The starting design was a 78-residue minibinder that laid three helices against Coenzyme Q-binding protein COQ10 START domain-containing protein.

Target sequence, possibly one domain of the protein: MDWCRYRFRSVWDLTAPPDAVYAVLERVEEYPGWWRQVREVTSVDERTATTRLRSLVPYDLCVTARESRRDPAGLVLEAALSGDLEGWARWTLFGHRGGTRAVYEQAVEVRKPLMRRLAVPGRPVFRANHALMMSSGRRGLRRRLDEGSRTGRAVEERRFG

Starting binder sequence: MNPEEFAKAFIEVFKDDLEEALKIVEYMIKELKDRFKDFVEDGGDDEDELDAFMVVGQLLYLWKDEVEKELKKKKKKR

Predicted starting complex, target first:
């Protein structure tokens, strides 16, 4: 049993259409603006970014994401991950009930030394950290998509209505 | 593995430096509390997220309690 390896899958049902969701998800450098657990993203080149992720285990995770698939027609975004986590992450989007079903998949090995020391006792904590990250991301993405469809005018209308 | 078994495994990882184990679990608890504050500021209405906070919180406080018990045992033997 390799206690340092994890596979995750999450499904987010969103009211925005697939092209709108894809447009937000493909701009990784903007993730810190809507996803609390993503503290920083710094572009290295057009296909590579470094990220700093919040972690329950001391300290932030530093992960480099290198784009391996960008398929707007198939609605797939995939990156190879290296650094404190090694593996891959993938978004796959589907039209669903007039909106979007976004499927997030991730397969990683934990490389951060303290997390490896805690591989056995910390496994439920690491799984929960991921769950908290995904719940926060879903909430943030929904808010970001709502703001994109209801900019300035809605705020002014609320003040006068 | 039940919560007590995870706590014993955590102790075993740090049996040579339980003071370090205590600092680590206290950091984790503080970080969990800070995230819970953010969750409440965001509305606090996601049931799955709340459940995760509760489960992790329960586990971390058990870890802390067991580390403190082991520290007291070792100090008495010395």

All structures here were computed, so every effect on binding is a prediction rather than a measurement.

Binder helix 1 rested nonpolar side chains on the target surface around L118 and P121. Helix 2 followed the target loop from R54 to Y59 and brought acidic groups to target R36 and R54. Helix 3 lay along target V125, L132 and S135. Each step below made substitutions in the parent sequence, meaning the best binder up to that point.

## Step 1: F10V+I24V+E49L

Binder F10 touched target L118, I24 touched target P58 and L114, and E49 lay against target S135 while forming a salt bridge with R139. The variant was predicted to bind far more weakly. The pose shifted, V24 no longer reached target L114, and L49 met target A131 and L132. Smaller nonpolar side chains and the lost salt bridge may both have contributed.

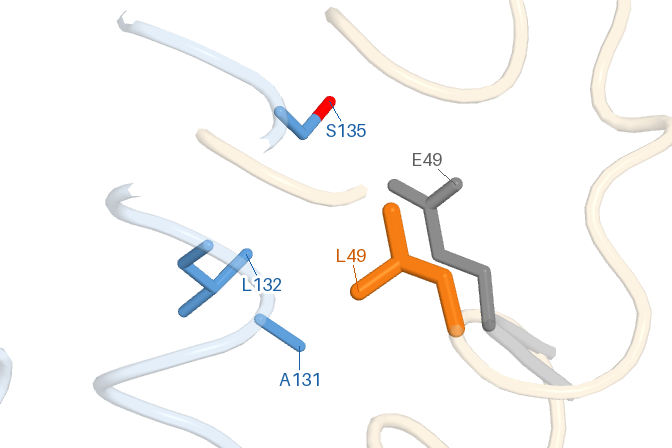
E49L near target A131, L132 and S135, with the old binder laid onto the new pose (old side chain gray, new orange, target residues blue). Only one of the repeated predictions is pictured each time, with dashes for its possible hydrogen bonds; the discussion ignores those that don't recur across predictions.

## Step 2: F6Y+E41A+W63Q

Binder F6 sat on target P121 and P124, E41 grazed target R36, and W63 covered target P121 and V125. Predicted binding was about the same. Y6 kept both prolines, A41 made no lasting contact, and Q63 only brushed target P121. Tyrosine apparently could stand in for phenylalanine, but the contacts do not explain why losing the tryptophan was tolerated.

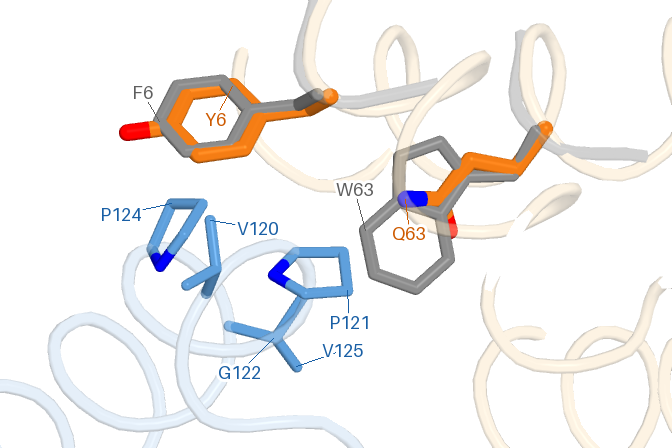
F6Y and W63Q beside target P121, P124 and V125.

## Step 3: F6Y+R35Q+D38E

Binder F6 touched target P121 and P124, and D38 paired with target R36 and R54. Binder R35 hydrogen-bonded to target N129 and lay against target L56 and the similarly charged R54. This combination was a better predicted binder and became the parent sequence. Y6 and E38 kept their predecessors' partners, while Q35 stayed against target R54 and hydrogen-bonded to target Q37. Relief of charge repulsion is a plausible reason, although no substitution was tested alone.

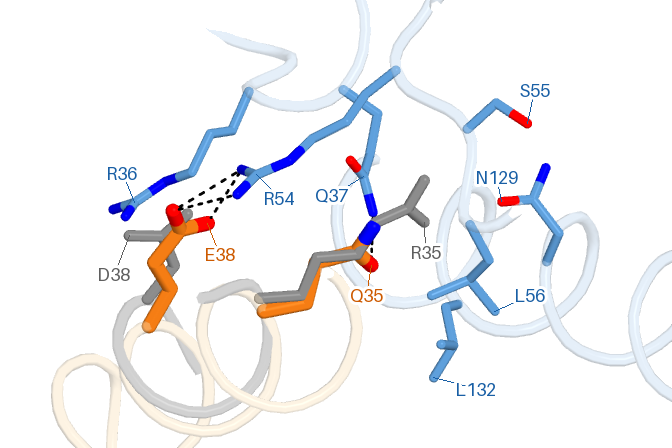
R35Q and D38E among target R36, Q37, R54, L56 and N129.

## Step 4: L59I

Binder L59, in helix 3, rested on target P124. Isoleucine left predicted binding essentially unchanged and was not kept. It reached the same proline, suggesting that either branching pattern suited this spot.

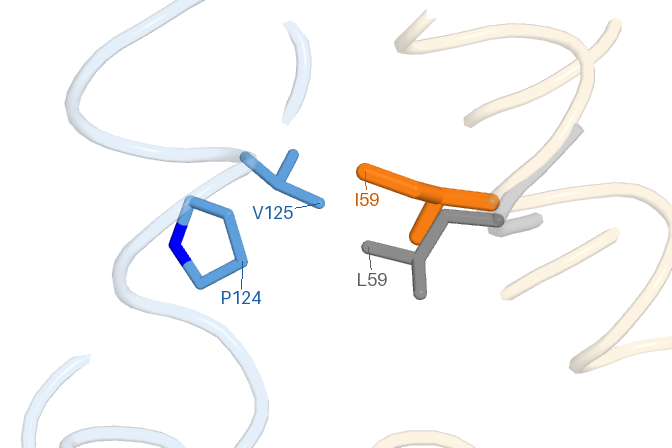
L59I beside target P124 and V125.

## Step 5: F14L+E38D+A52G

Binder F14 contacted target R117 and L118, E38 paired with target R36 and R54, and A52 skimmed target L132. The result was a poorer predicted binder. L14 retained only target L118 and G52 had no stable contact, while D38 preserved the salt bridges. Loss of the aromatic ring or glycine's tendency to loosen helices could account for this.

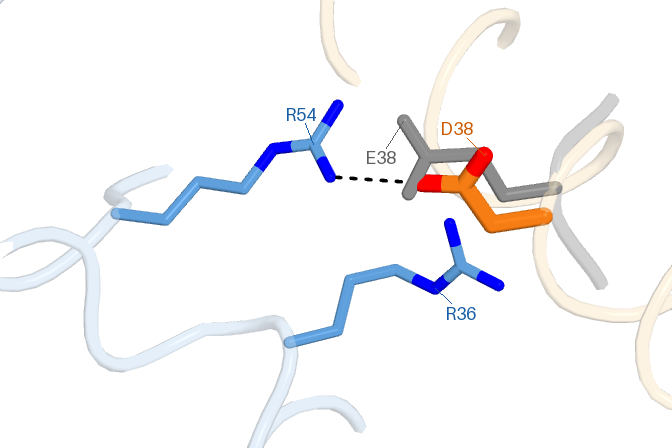
E38D with target R36 and R54.

## Step 6: E38W

Binder E38, in helix 2, formed salt bridges with target R36 and R54. With tryptophan there, predicted binding hardly moved, and E38 stayed. The ring lay against target R36, Q37 and R54, while binder D34 and E41 took up salt bridges to those arginines, perhaps compensating for the missing acid.

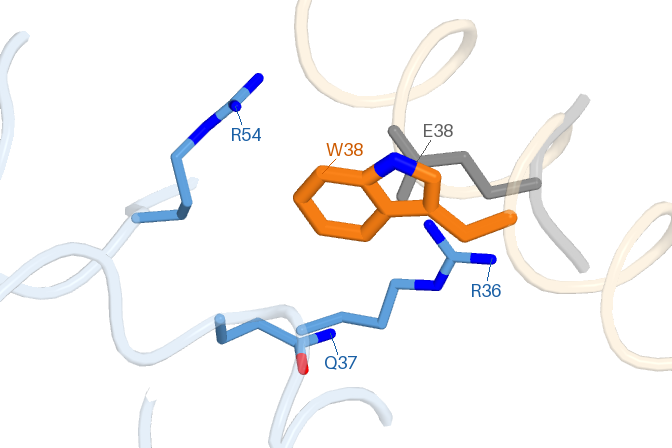
E38W among target R36, Q37 and R54.

## Step 7: Y6I+D34E+V56Y

Binder Y6 touched target P121 and P124, D34 grazed target R54, and V56 met target V125. Much weaker binding was predicted. I6 and E34 had the same partners as before, whereas Y56 spread across target L56, V125, A128 and L132. The added contacts do not explain the decline; the bulky, polar-tipped tyrosine may have fitted badly, or the ring at binder position 6 may have been missed.

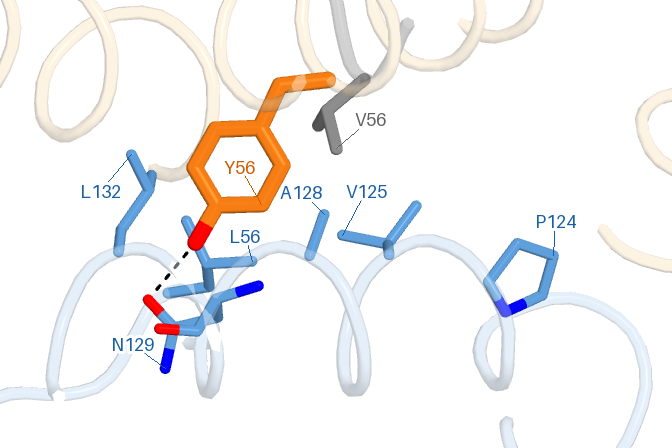
V56Y near target L56, V125, A128 and L132.

## Step 8: E20K

Binder E20, in helix 2, formed a salt bridge with target R117. Reversing the charge made little difference to predicted binding. K20 sat near the same arginine, so this pairing probably contributed little, as is common for salt bridges exposed to water.

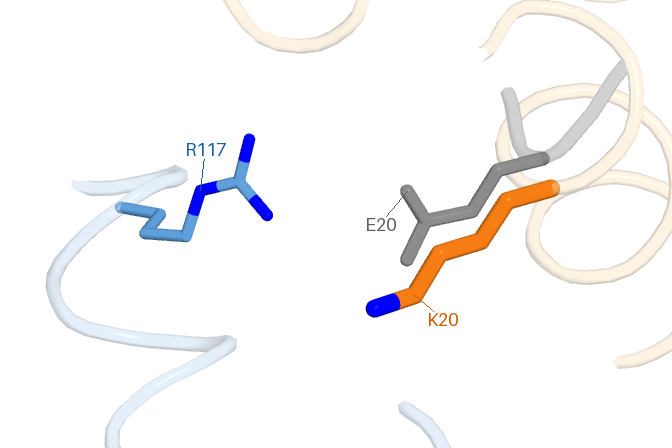
E20K beside target R117.

## Step 9: Y27M+Q35H+W63V

Binder Y27 lay on target P58 and Y59, Q35 engaged target Q37 and R54, and W63 covered target P121 and G122. The variant was predicted to bind more weakly. M27 kept its partners, H35 touched target R54, L56 and L132 without the hydrogen bond to Q37, and V63 lost steady contact. Either loss might have mattered, though step 2 had tolerated replacing W63.

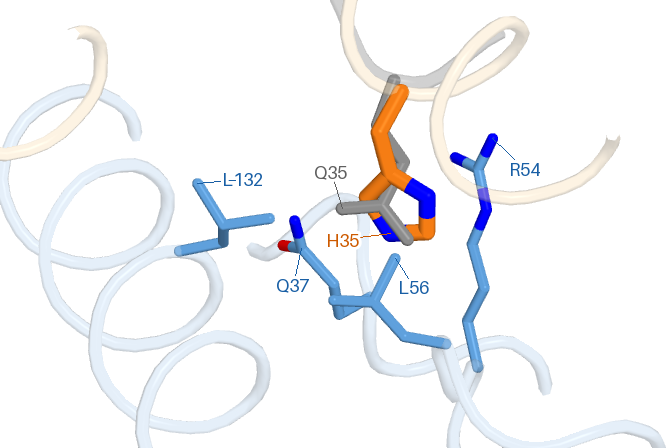
Q35H among target Q37, R54, L56 and L132.

## Step 10: A52L

Binder A52, in helix 3, made only glancing contact with target L132. Leucine gave a comparable predicted binder and was not carried forward. It reached target A128 and L132, but losses elsewhere, including binder V56 against target V125, may have offset the gain.

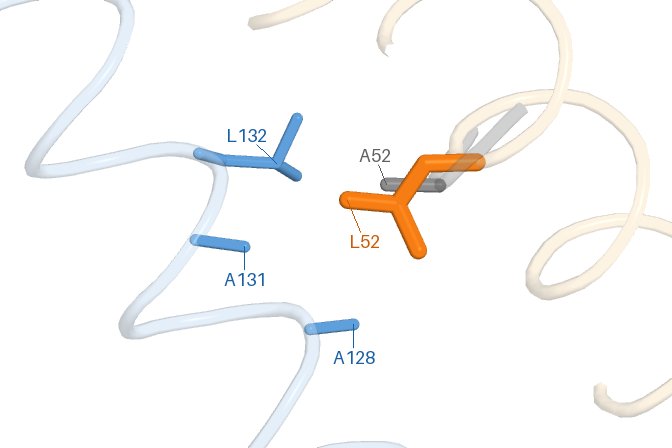
A52L beside target A128, A131 and L132.

## Step 11: F14I

The ring of binder F14, in helix 1, lay against target R117 and L118. This single substitution produced a far poorer predicted binder. I14 scarcely reached target L118, and contacts along binder helix 2 rearranged. Together with step 5, this suggested that a smaller aliphatic side chain could not replace the ring's reach and flat surface.

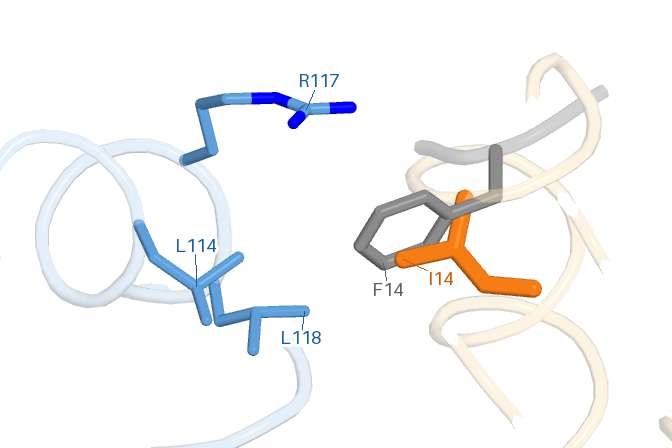
F14I near target L114, R117 and L118.

## Step 12: M28H+Q35M+E49A

Binder M28 touched target V57, P58 and V125, Q35 hydrogen-bonded to target Q37, and E49 paired with target R139. The variant was predicted to bind far more weakly. It could not be placed reliably, leaving its contacts unknown. Putting a polar ring in a nonpolar patch while removing a hydrogen bond and a salt bridge is a possible cause.

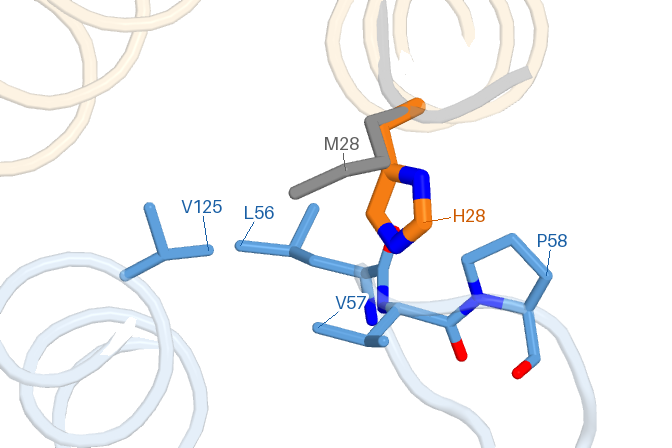
M28H near target L56, V57, P58 and V125, with the variant laid onto the earlier design's pose.

## Step 13: E31R

Binder E31, in helix 2, paired with target R54 and leaned on target L56. Predicted binding stayed roughly level. R31 kept the leucine contact while bringing a positive charge near target R54, which suggested that the salt bridge was dispensable.

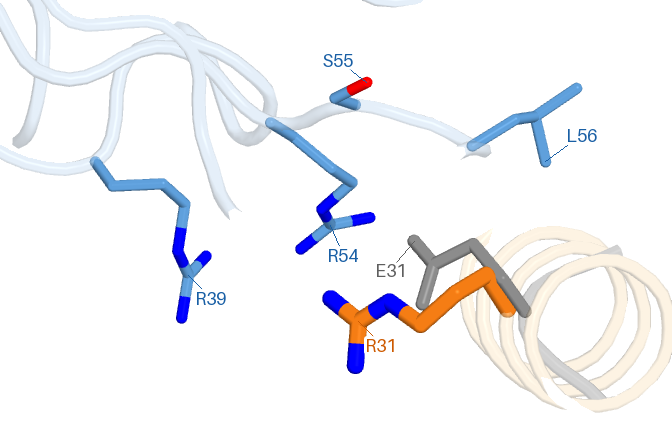
E31R among target R39, R54, S55 and L56.

## Step 14: D34Y

Binder D34, in helix 2, only brushed target R54. The tyrosine variant was predicted to bind about as tightly as the parent sequence. Its ring settled against that arginine, apparently adding little.

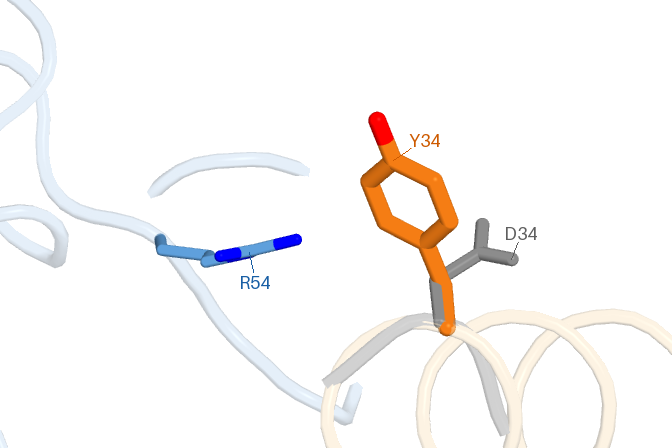
D34Y beside target R54.

## Step 15: E31D

The parent sequence still had E31 against target R54 and L56. Shortening it caused no appreciable change in predicted binding. D31 retained the salt bridge and the leucine contact, consistent with a position tolerant of both length and charge.

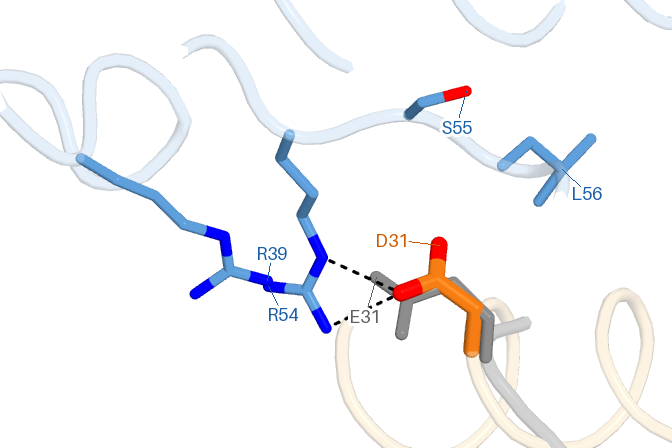
E31D among target R39, R54, S55 and L56.

## Step 16: M28Y

Binder M28, in helix 2, spanned target V57, P58 and V125. Tyrosine made a poorer predicted binder. It kept those partners and added target L56, but binder Q35 lost its hydrogen bond to target Q37. A rigid ring may have fitted less easily than flexible methionine.

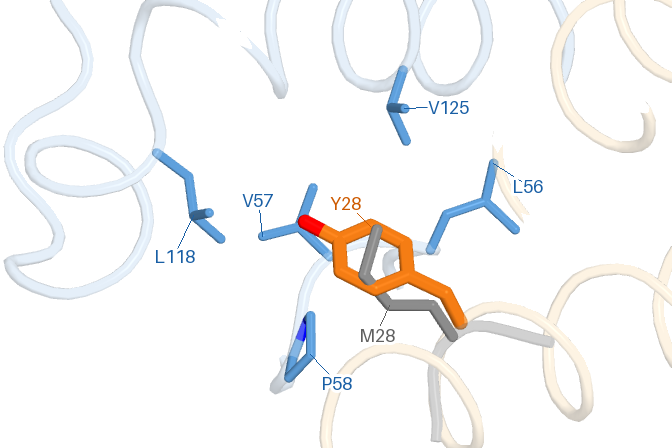
M28Y near target L56, V57, P58 and V125.

## Step 17: F14A+M28R+E31D

Binder F14 contacted target R117 and L118, M28 met target V57, P58 and V125, and E31 touched target R54 and L56. The prediction was for much weaker binding. In a different pose, A14 made no lasting contact, R28 turned to target D60 and the backbone of S55 and P58, and D31 paired with target R36 and R54. Since E31D alone was neutral, the nonpolar contacts lost at binder positions 14 and 28 were the likelier cause.

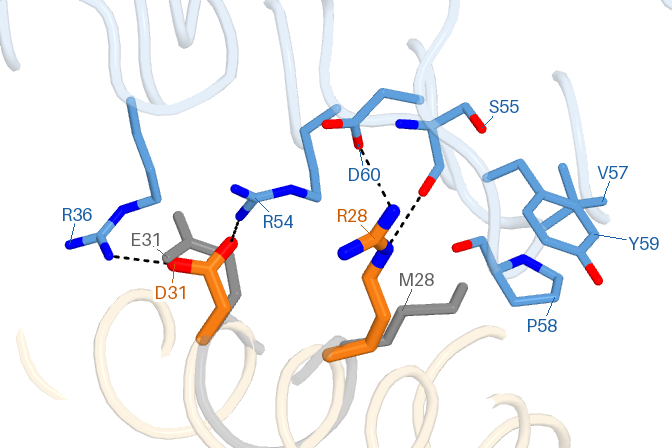
M28R and E31D near target R36, R54, S55, P58 and D60, with the old binder laid onto the new pose.

## Step 18: V56L

Binder V56, in helix 3, touched only target V125. The leucine variant was predicted to bind more tightly and became the parent sequence. The new side chain reached target L56, V125, A128, N129 and L132, linking the target's loop and helix. It probably filled this largely nonpolar space better than valine, without the bulk and hydroxyl of the tyrosine in step 7.

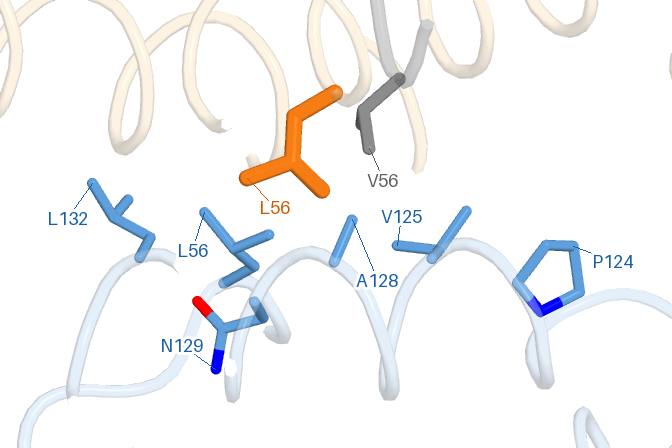
V56L among target L56, V125, A128, N129 and L132.

## The resulting design

The best design carried F6Y+R35Q+D38E+V56L and was a far better predicted binder than the start, with a confidently modelled interface.

Final binder sequence: MNPEEYAKAFIEVFKDDLEEALKIVEYMIKELKDQFKEFVEDGGDDEDELDAFMVLGQLLYLWKDEVEKELKKKKKKR

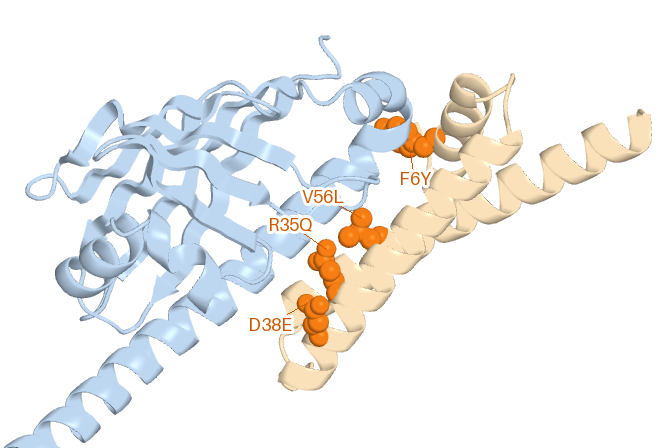
The whole final complex, with the target pale blue, the binder pale orange and side chains that differ from the start as orange spheres.

The predictions favored a nonpolar core with well-matched shapes. The clearest cases were phenylalanine at binder position 14 against target R117 and L118, methionine at 28 against the target loop around V57, and leucine at 56 between target L56, V125 and L132. Around this core, the favored design had a ring at binder position 6 on the target prolines, neutral glutamine at 35 beside target Q37 and R54, and acids at 42, 46, 48 and 49 facing target R138, R139 and R143, although none of these was tested alone.

Binder positions 20, 31, 34, 38, 52 and 59 accepted the single substitutions tried, so an individual salt bridge or extra contact was a poor guide to predicted binding. The predictions argued against smaller side chains at 14 and tyrosine at 28. Less certainly, because the evidence came from combined substitutions, they also disfavored polar or charged residues at 28, tyrosine at 56 and removal of the acid at 49.